# Substitutions in a nanobody against 7,8-dihydroneopterin aldolase

The target, 7,8-dihydroneopterin aldolase: MTVFAPWADEPPLRCLFLNNMVLDAHIGVFPHEQGVTQRIRVSVAFGVLDRDDLEVGADDLSRTVSYEHVVLLVRRIVSEGHVRLVETLAERIAAGVLADARVRVVRIKIEKLDVFEEIESVGVEIERRAIPQD

The starting nanobody, numbered sequentially along its chain: EVQLVESGGGVVQPGGSLRLSCAASGFDIDWYLMSWVRQAPGKGPEWVSRILGFIDITYYADSVKGRFTISRDNSKNTLYLQMNSLRPEDTALYYCARWSPGGSRIDSSSQGTLVTVSS

Predicted structure:
């Protein structure tokens, strides 16, 4: 479980996550990668403002950012045709997750599982934080 | 070189409508998180709406939900904001913005177009 350190003058963040989501993706720059899919493994952790409430709030999905929404978002982004670099895919997912203003930070790890027989995975991990627009 | 040029502002009565346009050059709007931001006199910037075009995901500030619609036309590389049921508190300088890859910050913005809602 990933914990994000809060920025100065911000309320605490609630960390939500999807771990080890395996998908088929069209990805890569080499000729043998064109026209076929590869397995990738996607993990997303994101921080949402955690409201300062002294009482247990209503048991209602409207209070939180849906894990299901982010799962569907990742599926849509991965299915949007061929992407050359895993970094590009990670950046697209980060932009999609941060598009919801309640999300303050996101960490994305993407692994290619089928590149080398002797290596379980190769990939990238990025972290992006929403920065004030001034 | 990245440029964003907005148009369509003006004076309108309460309850009226306006459509803002933001023509982009130097990049493809479909692949970037794009937004409309407004700044009322004496106040700080307030985001209005955001779109990530290639998966057609949109978000709206609570103050404009149901009244404003963000959209784009990829063939013209242009972002739009349809503003309906305008209120005096919608009076502001409106500008469009492109977010950096990954969505962390605004890295380009237009100059802004004034929208005034008054009787």

All structures and binding outcomes described here were computed, and none was tested by experiment.

## Round 1: Ile57→Glu + Arg105→Tyr

The Ile57→Glu + Arg105→Tyr variant was predicted to bind more strongly than its parent, the starting nanobody. Ile57 had only grazed target Leu73, whereas Glu57 formed a hydrogen bond with target His69 and a salt bridge with target Arg76. Tyr105 lay against target Ile131, as the arginine had. The new polar contacts plausibly outweighed some packing lost elsewhere, although neither substitution was tested alone. This variant became the parent.

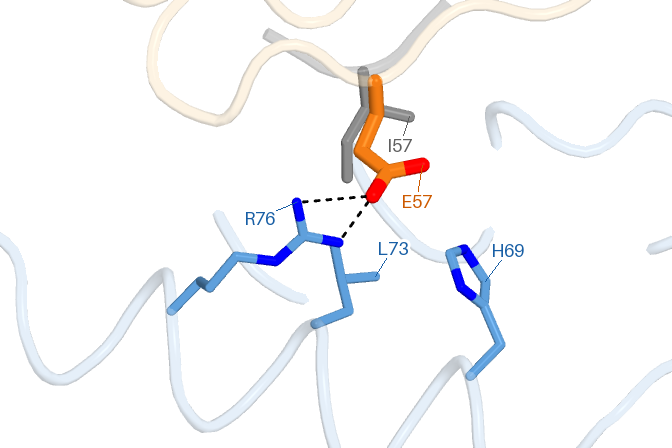
Ile57→Glu beside target His69, Leu73 and Arg76, with the old side chain in gray, the new in orange and target residues in blue. Dashes in these pictures mark polar contacts in a single prediction; only those that persist from model to model count as bonds in the text.

## Round 2: Tyr59→Trp

The Tyr59→Trp variant was expected to bind more avidly than the parent. Tryptophan kept the tyrosine's contacts with target Ala99 and Asp100 and also reached Gly96, while binder Ser104 gained packing against target Ile131. Glycine and alanine leave a helix surface open, and the larger ring probably covered it better. Trp59 was carried forward.

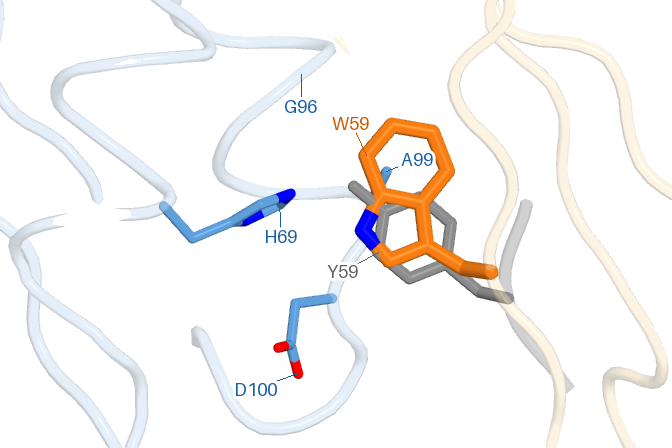
Tyr59→Trp with target His69, Gly96, Ala99 and Asp100.

## Round 3: Gly102→Lys

With Gly102→Lys, the binder's modelled hold on the target loosened greatly. Gly102 had shared a backbone hydrogen bond with target Ala95, but the variant could not be placed reliably. So close an approach between backbones probably left no room for a large side chain. The parent was kept.

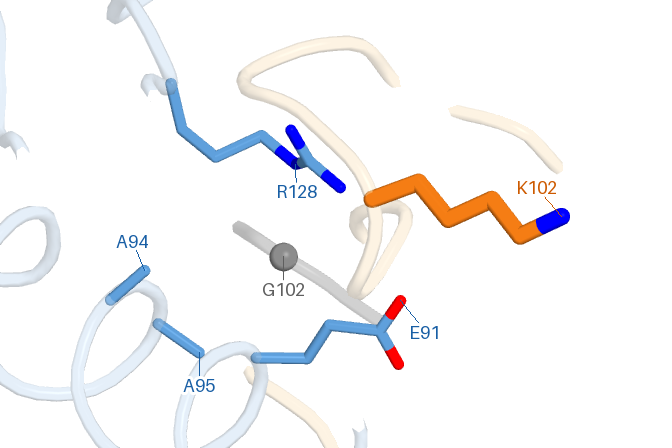
Gly102→Lys near target Glu91, Ala94, Ala95 and Arg128.

## Round 4: Glu57→Leu + Ser104→Thr

Under Glu57→Leu + Ser104→Thr, predicted affinity moved sharply downward. Nonpolar Leu57 gave up the hydrogen bond to target His69 and the salt bridge to Arg76. Thr104 kept the backbone bond with target Ile131 and rested against Arg128 and Arg129, but lost serine's hydrogen bond to the Arg129 backbone. Binder Arg50 also lost its bond to target Leu98. Either substitution could have been responsible, and both were dropped.

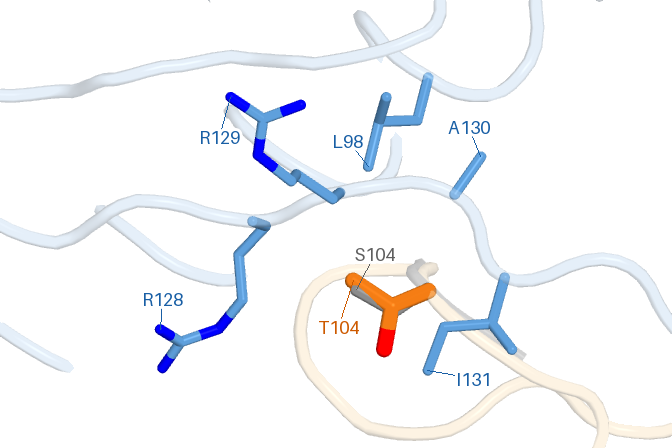
Ser104→Thr with target Leu98, Arg128, Arg129, Ala130 and Ile131.

## Round 5: Leu33→Val + Tyr105→Met

In the model, the Leu33→Val + Tyr105→Met variant seemed to bind less strongly than the parent. Val33 touched target Ala95 as well as Ala99, and Met105 still met target Ile131, so local contacts did not explain the decline. The only contact lost was the hydrogen bond from binder Arg50 to target Leu98. The parent was retained.

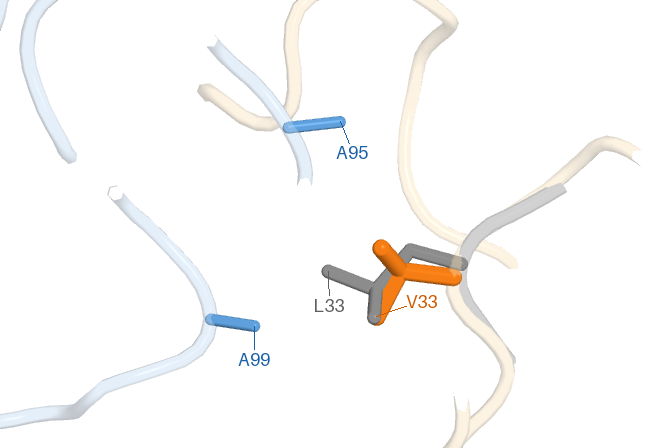
Leu33→Val beside target Ala95 and Ala99.

## Round 6: Ile106→Gln

The Ile106→Gln variant was predicted to bind far less avidly than the parent and was set aside. No dependable binding geometry emerged. Because Ile106 had only brushed target Gln133, its contacts could not account for so large an effect. Isoleucine may instead have supported the shape of the binder's own loop.

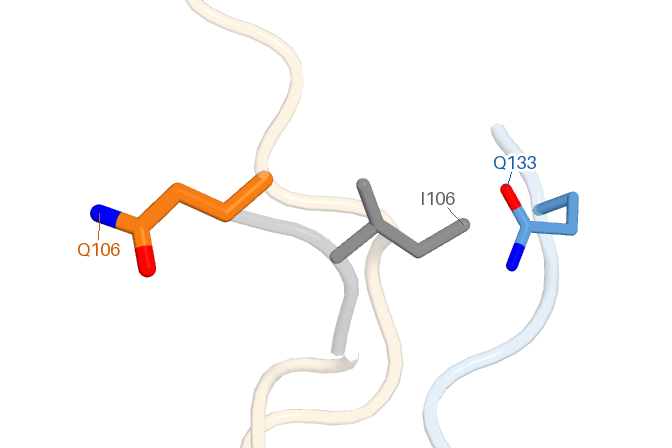
Ile106→Gln near target Gln133, with the variant laid onto the parent's pose.

## Round 7: Gly102→Ile + Ser104→Phe

With Gly102→Ile + Ser104→Phe, the computed hold on the target weakened drastically. The two small residues had supplied hydrogen bonds to the backbone of target Ala95, Arg129 and Ile131, and their replacement left the binder's position uncertain. Crowding was a likely cause, in keeping with round 3, and phenylalanine also lacks serine's hydroxyl. Neither substitution was kept.

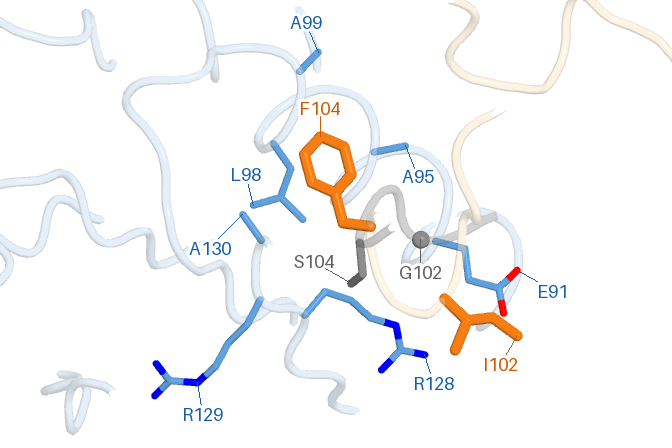
Gly102→Ile + Ser104→Phe among target Glu91, Ala95, Leu98, Arg128 and Arg129.

## Round 8: Asp56→Tyr + Tyr105→Phe

Under Asp56→Tyr + Tyr105→Phe, predicted affinity hardly moved. Binder residue 56 skimmed target Arg76 in either form, Phe105 preserved the packing against target Ile131, and binder Ile55 gained a contact with target Glu80. Unless opposing effects cancelled, neither the charge of Asp56 nor the hydroxyl of Tyr105 contributed much. The parent stayed as it was.

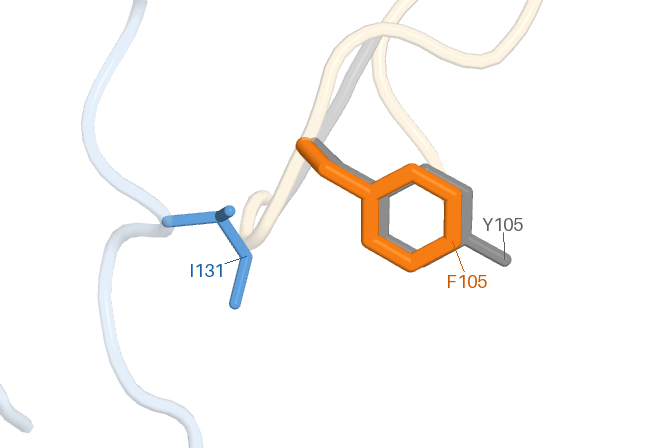
Tyr105→Phe beside target Ile131.

## Round 9: Arg50→Leu

The Arg50→Leu variant was computed to bind far less strongly than the parent. Arg50 had lain against target Ala99 and donated hydrogen bonds to the backbone of Leu98 and Ala99, at the end of a helix. Leucine is shorter and has no side-chain donor, which probably explains why no trustworthy complex was obtained. Arginine was retained.

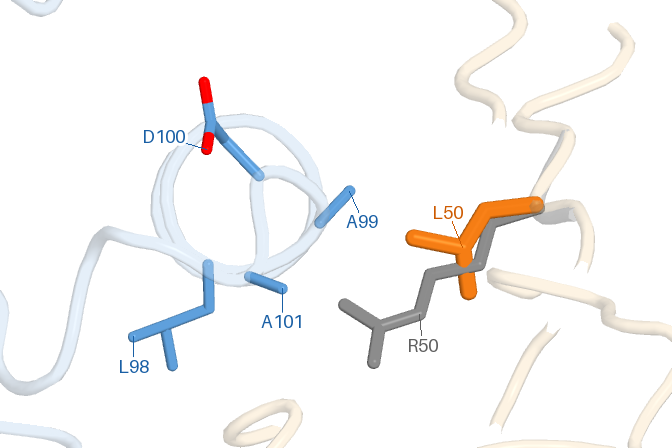
Arg50→Leu near target Leu98, Ala99, Asp100 and Ala101, with the variant laid onto the parent's pose.

## Round 10: Trp31→Pro + Ser104→Gly

The Trp31→Pro + Ser104→Gly variant was expected to bind less avidly than the parent. Pro31 scarcely reached target Arg92, against which the tryptophan had packed. Gly104 kept the backbone bond with target Ile131 but lost the packing there and the hydrogen bond to Arg129. A new backbone bond between binder Gly102 and target Glu91 apparently did not offset these losses, and the pair was discarded.

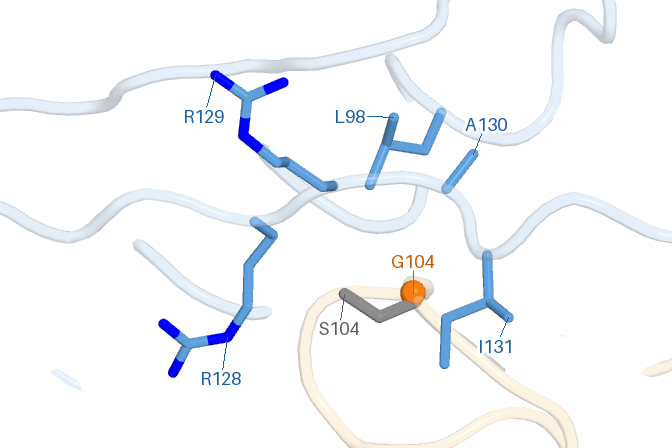
Ser104→Gly with target Leu98, Arg128, Arg129, Ala130 and Ile131.

## Round 11: Pro101→Arg + Ile106→Gln

With Pro101→Arg + Ile106→Gln, the binder's predicted hold loosened severely. The nanobody shifted on the target, Arg101 retained little of proline's packing against target Glu91, and Gln106 found no consistent partner. Binder Arg50 again lost its bond to target Leu98. Since Ile106→Gln alone had been very damaging, the effect of Arg101 could not be judged. The parent was kept.

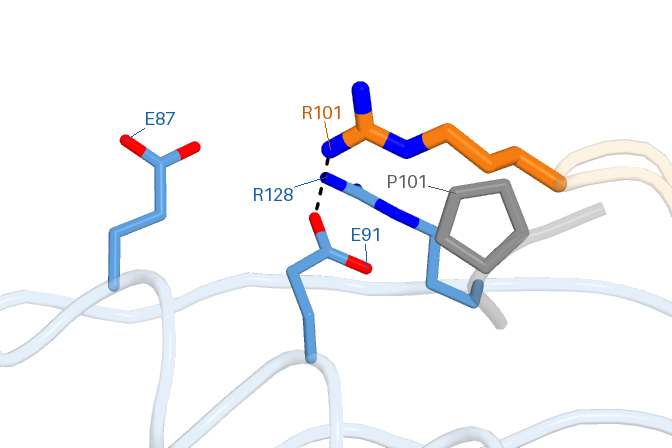
Pro101→Arg near target Glu87, Glu91 and Arg128, with the parent laid onto the variant's pose.

## Round 12: Ile55→Val + Trp59→Tyr

Under Ile55→Val + Trp59→Tyr, modelled affinity moved downward. Val55 touched target Leu73 and Arg76 but lacked isoleucine's contact with Ile77 and its backbone hydrogen bond to Arg76. Tyr59 no longer covered target Gly96, and several neighboring contacts rearranged. Reversing round 2 could by itself explain the decline, so the cost of valine remained uncertain. Neither substitution was adopted.

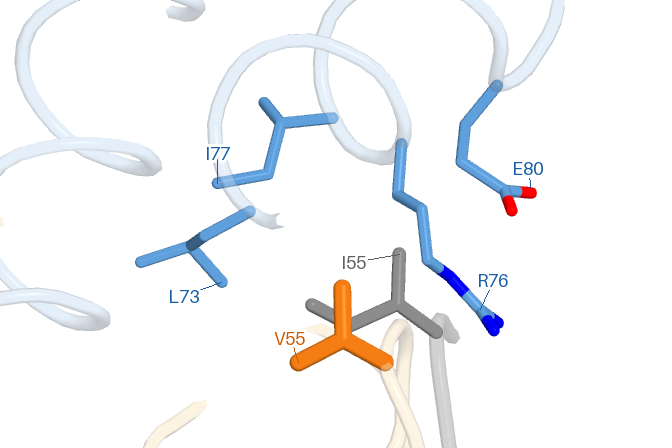
Ile55→Val with target Leu73, Arg76, Ile77 and Glu80.

## Round 13: Leu33→Val + Ser104→Glu

The Leu33→Val + Ser104→Glu variant was predicted to bind much less strongly than the parent and was rejected. It could not be positioned with confidence. Val33 had preserved leucine's contact with target Ala99 in round 5, which cast more suspicion on Glu104 without isolating it. A charged carboxylate cannot replace serine as a hydrogen-bond donor to the backbone of target Arg129.

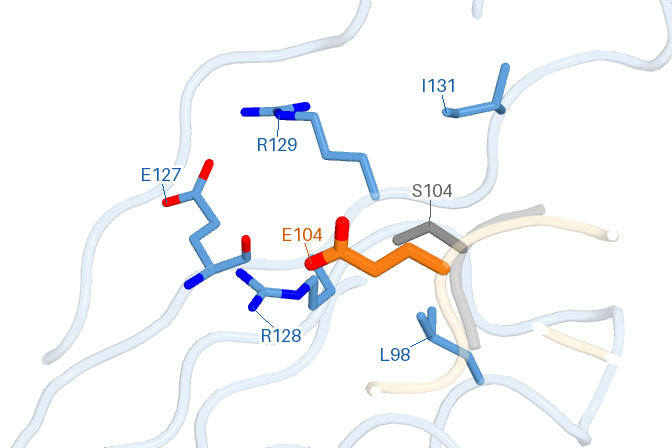
Ser104→Glu near target Leu98, Glu127, Arg128, Arg129 and Ile131, with the variant laid onto the parent's pose.

## Round 14: Trp31→Glu + Glu57→Tyr

The Trp31→Glu + Glu57→Tyr variant was expected to bind more avidly than the parent. Glu31 kept little of tryptophan's contact with target Arg92. Tyr57 exchanged glutamate's hydrogen bond and salt bridge for packing across target His69, Leu73 and Arg76. Binder Leu52 gained contacts with target Ala95 and Gly96, and Ile55 replaced Phe54 against target Glu80.

Broader packing may have outweighed the lost hydrogen bonds, which included those from binder Arg50 to target Leu98 and from binder Ile55 to target Arg76. The two substitutions were not tested separately, and both passed into the new parent.

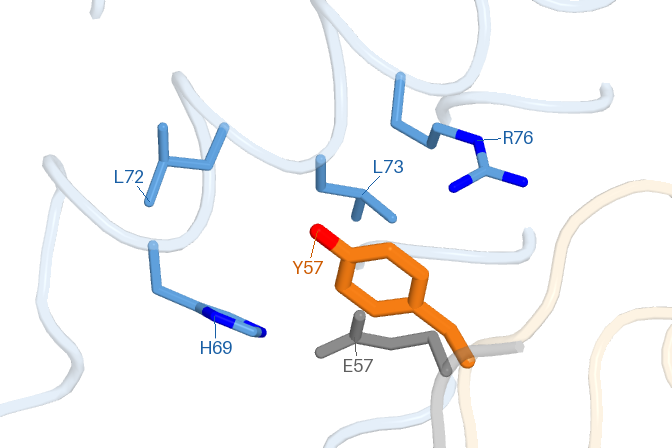
Glu57→Tyr beside target His69, Leu72, Leu73 and Arg76.

## Round 15: Gly103→Tyr + Ser104→Glu

With Gly103→Tyr + Ser104→Glu, the modelled hold on the target slackened greatly. Gly103 had lightly touched target Ala95 and Leu98, and Ser104 had bonded to the backbone of target Arg129 and Ile131. The variant gave no reliable complex, perhaps because two larger side chains overfilled this space. The parent was retained.

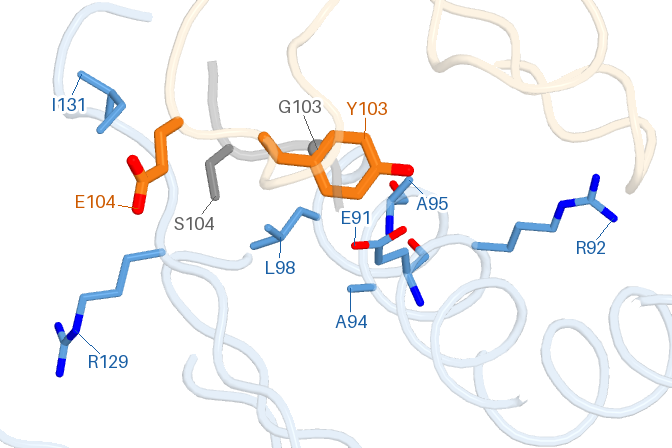
Gly103→Tyr + Ser104→Glu near target Glu91, Ala95, Leu98, Arg129 and Ile131, with the variant laid onto the parent's pose.

## What the predictions favored

The best design overall was the round 14 variant: EVQLVESGGGVVQPGGSLRLSCAASGFDIDEYLMSWVRQAPGKGPEWVSRILGFIDYTWYADSVKGRFTISRDNSKNTLYLQMNSLRPEDTALYYCARWSPGGSYIDSSSQGTLVTVSS

It differed from the start by Trp31→Glu + Ile57→Tyr + Tyr59→Trp + Arg105→Tyr. Its predicted binding was far better than that of the start, and its interface was modelled with moderate confidence.

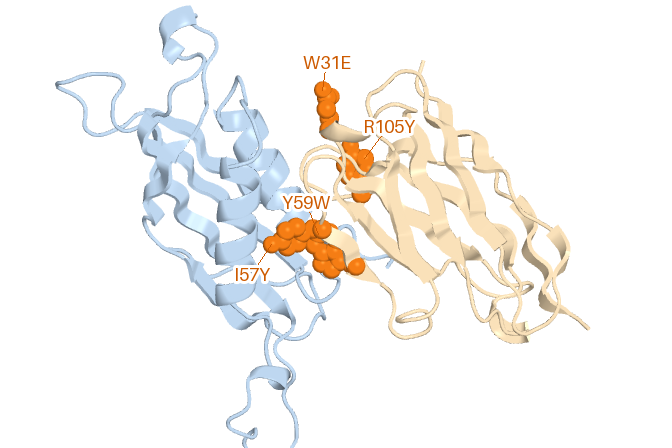
The final complex, with the target in pale blue, the binder in pale orange and side chains that differ from the start as orange spheres.

Over the target's helices, the predictions favored aromatic and aliphatic side chains. Binder Phe54, Ile55 and Tyr57 together covered target His69, Leu73, Arg76, Ile77 and Arg92, while binder Leu33, Leu52 and Trp59 covered target Ala95, Gly96 and Ala99. Tryptophan outperformed tyrosine at 59, and variants with tyrosine or glutamate at 57 ranked above those with isoleucine or leucine. Either tyrosine or phenylalanine at 105 appeared to suit target Ile131, and position 31 did not need tryptophan.

Against the target's backbone, the predictions favored a long hydrogen-bond donor, binder Arg50, and the small loop residues Gly102 and Ser104. They argued against leucine at 50, glutamine at 106 and added bulk at binder positions 102 to 104. Every variant that replaced Ser104 fared worse, although each also carried a second substitution.